# Mutating a nanobody against an MmcQ/YjbR family protein

The surface this nanobody covers on its target, an MmcQ/YjbR family DNA-binding protein from *Fimbriimonas ginsengisoli*, mixes hydrophobic side chains with lysines, spread over strands and neighbouring loops. Every structure and binding effect described here was computed by a model, and none was measured.

Target: MDSVNSHFPTIQAHCLSKPNAYEDYPWGDTVWKVKPKDKIFCFGGVDSDKITVKATQDEQAALTQLPGIVPAPYLARHGWISVDLAEPQNAEMALELIDRSYELVVSPPKKSKVHPQPS

Starting nanobody: QVQLVESGGGVVQPGRSLRLSCAASGSISIVAVIGWYRQAPGKQRELVASIIVDTGRINYADSVKGRFTISRDNSKNTMYLQMNSLKPEDTAVYYCYANALVIDEDGDLVVGDYWGQGTQVTVSS

Predicted structure:
Amino acid sequence: MDSVNSHFPTIQAHCLSKPNAYEDYPWGDTVWKVKPKDKIFCFGGVDSDKITVKATQDEQAALTQLPGIVPAPYLARHGWISVDLAEPQNAEMALELIDRSYELVVSPPKKSKVHPQPS
Amino acid sequence: QVQLVESGGGVVQPGRSLRLSCAASGSISIVAVIGWYRQAPGKQRELVASIIVDTGRINYADSVKGRFTISRDNSKNTMYLQMNSLKPEDTAVYYCYANALVIDEDGDLVVGDYWGQGTQVTVSS
């Protein structure tokens, strides 16, 4: 990998295309958030070869069997995953994973007293 | 919820040292930045020192560089400000600060800024 984060412009454009999405920089790291509650649906910096997104716990269990996808540190019990974009198939899949994370954040599961479920 | 409590302030003579402590408690997900700010009477709050937790990069205000040292002890959830060679212009209320990514009750991630209540440092002869 000779280029620094060659995927960032594509990730950035995709995140900003989501309704009510905006970009913020807590201490240099890029996060993408959605109004009105300012929740994060994706984060990863310009110098990062990884993005972090939300999934359901069932989705996390399946996705983390793939190369370059691991449970996100400190966030794993809530379904968050870290996706290594240096894996070419992960870079393509990343846009779908962002869409899924956005969907979960704007429309959280409503009946999950026992288990969060994908809609 | 992160709660920050400072201690170690006091009155000292110029040229002496103080060590401030900041103990963090509550639910902590990802702490992105920790630091110290200060506010002298009639002035705006200003950065003194900060650590970007992920990289360990430390930044100091020019007015304290070489005299103050920020550090942390993750095993105690505590950060410190060692203030050496204190000058009258260091007189201020010192606040500890954290920027953190926290998980809410829905499992969603939000950004939070957390401040301590402040500890007075007075440098006078």

Numbering runs sequentially along each chain, without an antibody scheme. At the start, the binder's CDR3 loop lay across the target's strands, while CDR1 met the target loops carrying Trp27 and Tyr74. Each mutant was built on, and compared with, the best design so far.

## Val111Asp

Val111, in CDR3, only grazed the target's Ile40. The model suggested that aspartate left affinity about where it was. It formed a salt bridge with target Lys33 and rested against Pro26, but also approached the negative Asp24, so attraction and repulsion may have cancelled. Valine stayed.

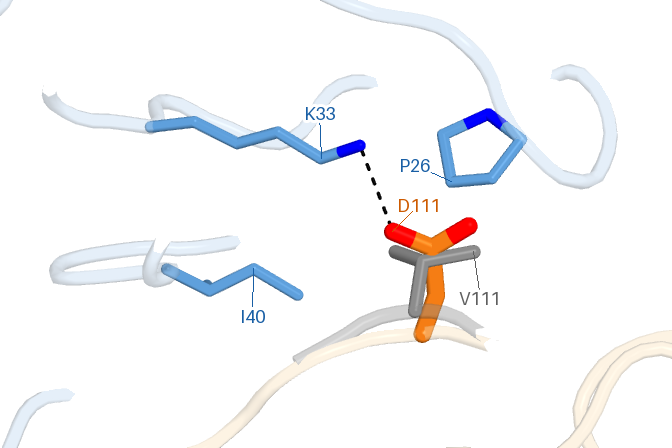
Val111Asp beside target Pro26, Lys33 and Ile40, with the old side chain gray, the new one orange and target residues blue. These views use one predicted model apiece and draw its polar contacts as dashes; the description keeps to bonds found in a majority of the models.

## Asp108Trp

Asp108, in CDR3, formed salt bridges with the target's Lys39 and Lys54 and touched Val105. Per the model, tryptophan probably impaired recognition. The mutant could not be placed reliably, though a bulky, neutral ring seems a poor substitute for a carboxylate between lysines. Aspartate stayed.

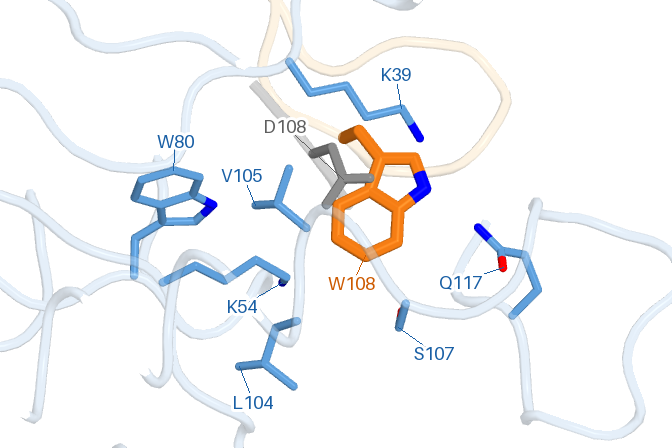
Asp108Trp with target Lys39, Lys54, Trp80 and Val105.

## Gly107Asp

Gly107, in CDR3, made backbone hydrogen bonds to the target's Lys54 and Trp80. Aspartate was predicted to strengthen the interface. The Trp80 bond disappeared and the Lys54 bond remained, while the new side chain added a salt bridge to Lys54 and a hydrogen bond to target His78. It likely engaged polar partners that glycine could not reach. This became the best design so far.

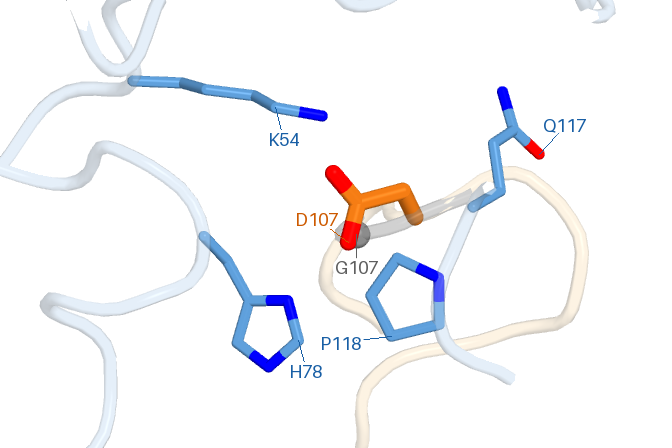
Gly107Asp with target Lys54 and His78.

## Leu109Val

Leu109, in CDR3, nestled among the target's Ile40, Phe43, Leu75 and Trp80, its backbone hydrogen-bonded to that of Ile40. With valine, predicted binding moved little either way. The backbone bond and the Leu75 and Trp80 contacts survived, but side-chain packing with Ile40 and Phe43 was lost. Binder Leu101 now touched Phe43, perhaps compensating. Leucine was retained.

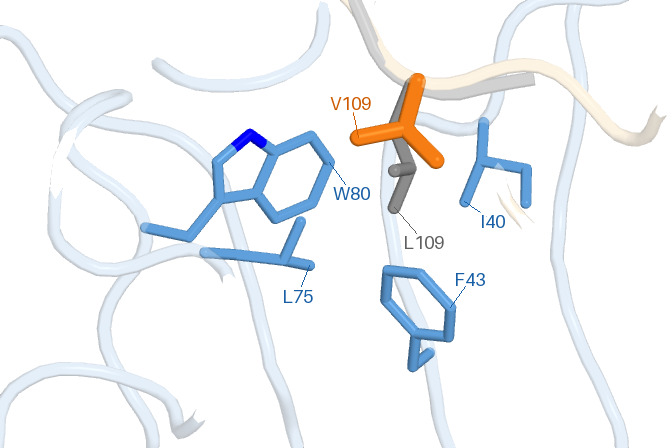
Leu109Val among target Ile40, Phe43, Leu75 and Trp80.

## Arg57Leu

Arg57, in CDR2, had no lasting contact with the target. When leucine replaced it, computed affinity held steady. Leucine found no partner either, which probably explains why losing the charge mattered so little. The mutation was not kept.

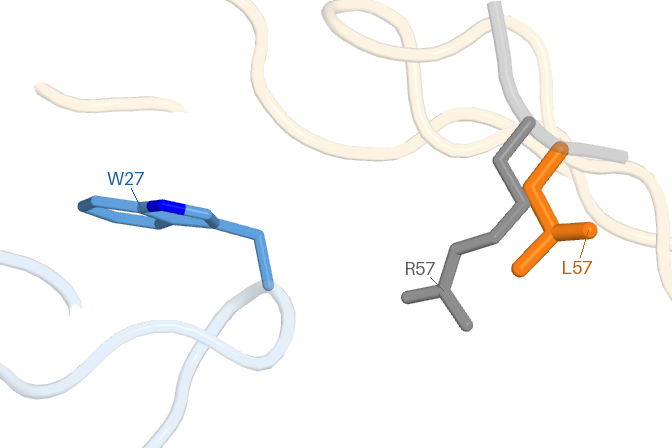
Arg57Leu with target Trp27.

## Glu105Gly

Glu105 sat in CDR3's acidic stretch without a consistent target partner. The model suggested that glycine left affinity roughly unchanged. Glycine made no stable contact, but binder Asp104 and Asp106 lost their salt bridges to target Lys39, and Asp108 lost its bridge to Lys54. Binder Leu101 gained contact with target Phe43. These shifts do not readily explain the even result, and glutamate stayed.

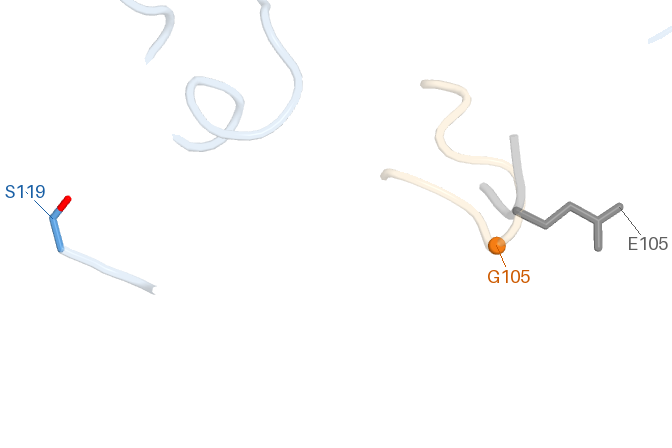
Glu105Gly with target Ser119.

## Ile103Val

Ile103, in CDR3, leaned against the target's His78. According to the model, valine probably weakened recognition. It still touched His78, but binder Asp107 lost its backbone hydrogen bond to target Lys54. The smaller side chain may have let the loop settle differently. Isoleucine stayed.

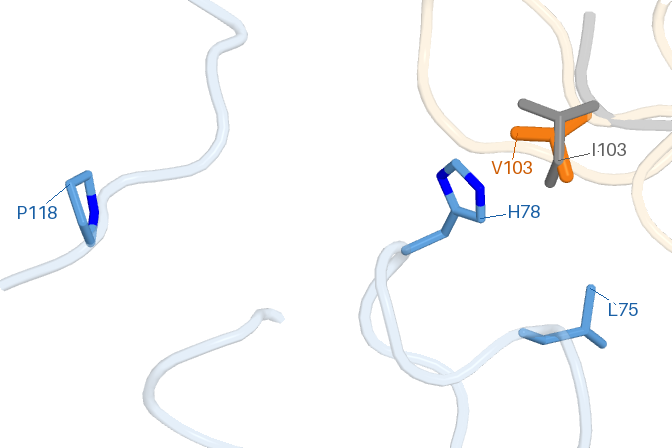
Ile103Val with target Leu75 and His78.

## Ile103Met

Methionine was next to replace Ile103 against the target's His78. The modelled interface was weaker. The His78 contact persisted, so the contacts offer no clear explanation. With both a shorter and a more flexible residue faring worse, isoleucine's particular shape may matter, and it was retained.

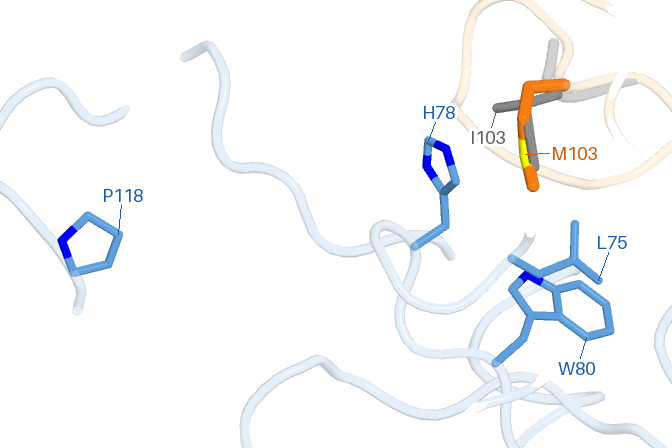
Ile103Met with target Leu75, His78 and Trp80.

## Leu109Asn

Here asparagine replaced Leu109 in the pocket formed by the target's Ile40, Phe43, Leu75 and Trp80. Predicted binding went sharply down, and no dependable bound arrangement emerged. Asparagine is close to leucine in size, and valine had been tolerated, so the likely problem was burying a polar amide among hydrophobic groups. Leucine stayed.

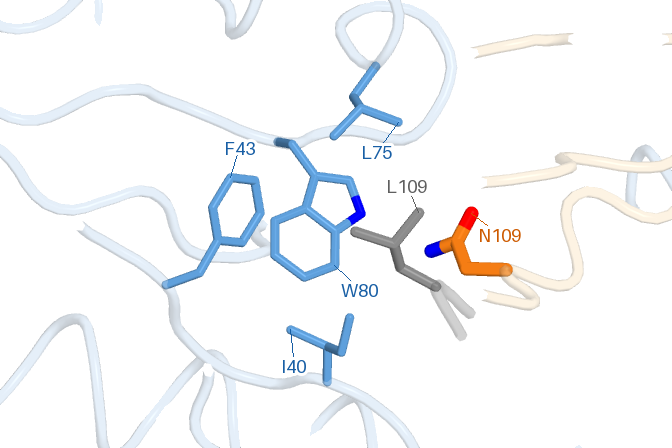
Leu109Asn, laid onto the earlier design's pose, with target Ile40, Phe43, Leu75 and Trp80.

## Ala32Pro

Ala32, in CDR1, touched the target's Trp27. With proline in its place, expected affinity held about level. Proline met the same tryptophan, apparently offering a similar small, nonpolar surface. It was not carried forward.

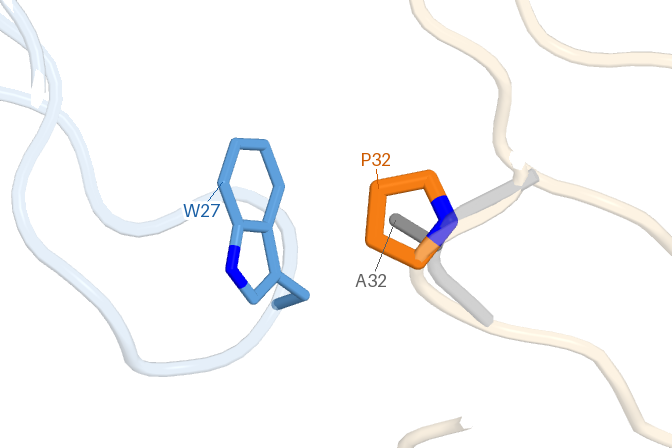
Ala32Pro beside target Trp27.

## Asp107Phe

The binder's Asp107 paired with the target's Lys54 through both backbone and charge, and hydrogen-bonded to His78. The model suggested that phenylalanine lowered affinity. Its ring lay against His78, and its backbone bonded to Lys54 and Trp80 as glycine's had. The salt bridge and the His78 hydrogen bond were gone, and packing apparently could not replace them. Aspartate stayed.

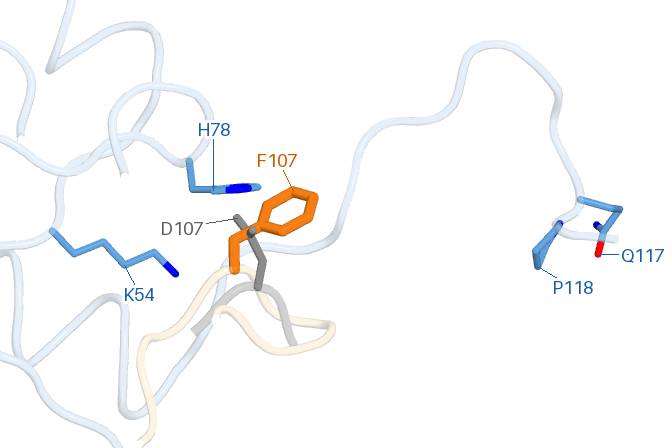
Asp107Phe with target Lys54 and His78.

## Val33Phe

Val33, in CDR1, now only brushed the target's Pro26 and Trp27. Per the model, phenylalanine probably left recognition intact. The ring made no sustained contact, so a marginal interaction seems to have been lost at little cost. Valine was retained.

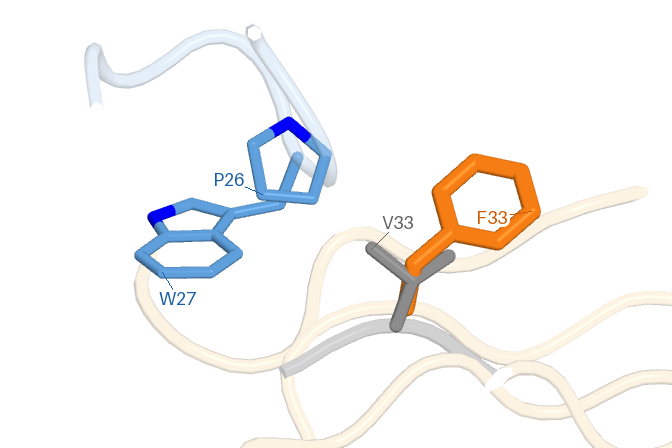
Val33Phe with target Pro26 and Trp27.

## Asn99Leu

Asn99, near the start of CDR3, also made only glancing contact with the target's Pro26 and Trp27. Leucine was predicted to strengthen the interface. It settled against both rings, whose nonpolar faces likely suit a hydrocarbon better than an amide. This mutant, which also carried Gly107Asp, became the best design so far.

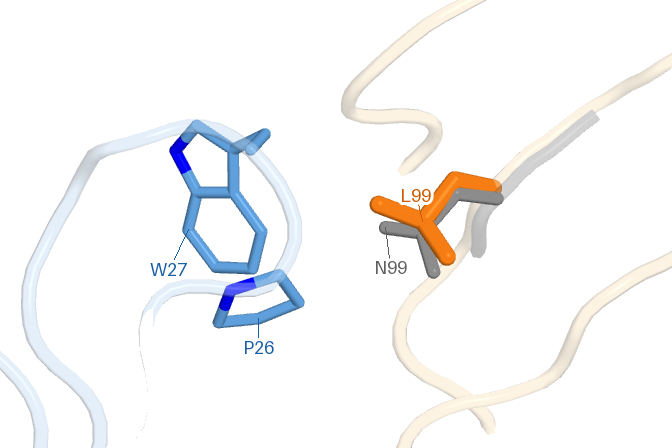
Asn99Leu beside target Pro26 and Trp27.

## Asp104Glu

Asp104, in CDR3, formed a salt bridge with the target's Lys39. With glutamate, the predicted direction of binding was downward. The longer side chain scarcely met Lys39, and binder Asp106 lost its bridge to that lysine too. The backbone bond to target Lys54 shifted from binder Asp107 to Asp106. The charge was unchanged, so the extra length probably disturbed the loop's fit. Aspartate stayed.

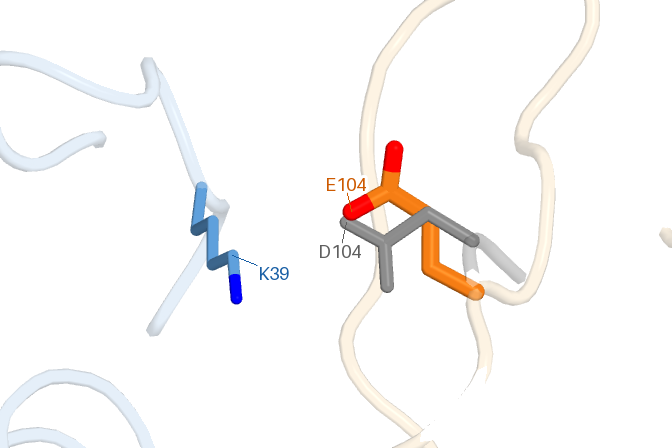
Asp104Glu with target Lys39.

## Asp107Pro

In the best design so far, binder Asp107 made a backbone hydrogen bond to the target's Lys54, hydrogen-bonded to His78 and touched Lys113. When proline replaced it, computed affinity fell steeply. The model found no trustworthy placement for this mutant. Proline lacks a backbone NH and restricts the chain, so it may have disrupted the backbone bonding that glycine, aspartate and phenylalanine all allowed. It was discarded.

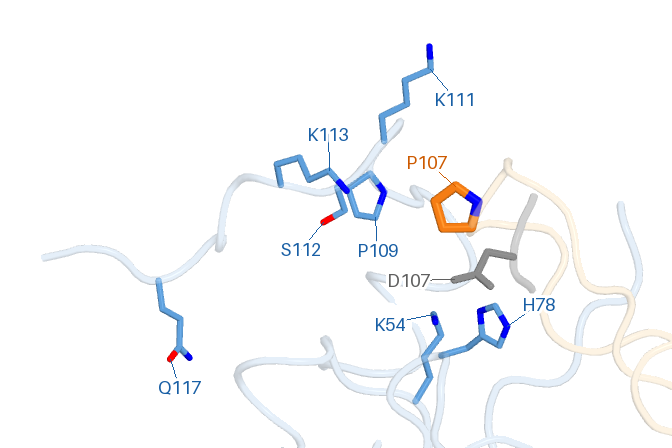
Asp107Pro with target Lys54, His78 and Lys113.

## Ala32Met

Methionine replaced Ala32, the CDR1 residue resting on the target's Trp27. The model suggested that this raised affinity. Methionine touched the same tryptophan, while binder Leu99 lost its contact there. A longer, flexible side chain may cover the ring better than alanine or proline, though the contacts alone do not establish this. The mutation was kept.

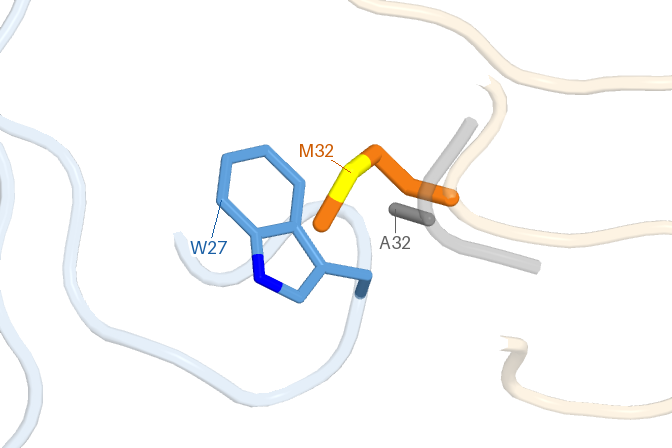
Ala32Met beside target Trp27.

## The final design

The best design overall combined Ala32Met, Asn99Leu and Gly107Asp. It was predicted to bind far better than the starting nanobody, with moderate confidence in the modelled interface.

Final nanobody: QVQLVESGGGVVQPGRSLRLSCAASGSISIVMVIGWYRQAPGKQRELVASIIVDTGRINYADSVKGRFTISRDNSKNTMYLQMNSLKPEDTAVYYCYALALVIDEDDDLVVGDYWGQGTQVTVSS

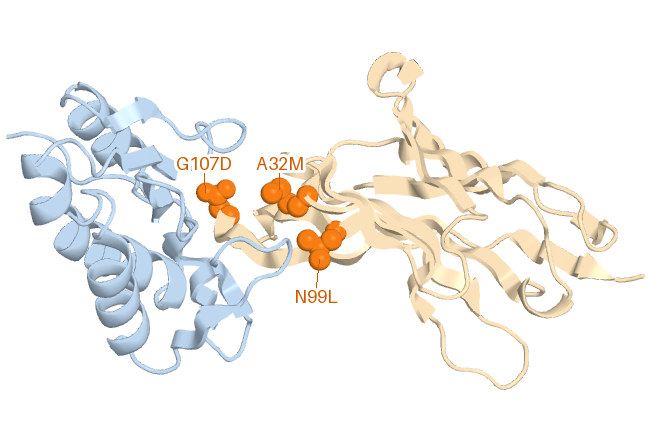
The final complex, with the target pale blue, the binder pale orange and the side chains that differ from the start as orange spheres.

## What this target wants

The predictions favor a hydrophobic anchor at binder position 109, reaching into the target's Ile40, Phe43, Leu75 and Trp80 pocket while bonding to the Ile40 backbone. Leucine or valine served there. They also favor isoleucine at 103 against target His78, and nonpolar cover for the target's Pro26 and Trp27 loop from leucine at 99 and methionine at 32.

Beside the target's Lys39 and Lys54, the model preferred aspartate at binder positions 104, 107 and 108. In the final design, Asp107 kept its hydrogen bonds to Lys54 and His78 but not its salt bridge, so charge may be only part of its value. Binder positions 33, 57, 105 and 111 tolerated the substitutions tried without gaining from them.

The changes to avoid, on these predictions, are above all a polar residue at 109 or proline at 107, followed by aromatic bulk at 107 or 108. Even conservative swaps at 103 and 104 carried a predicted cost.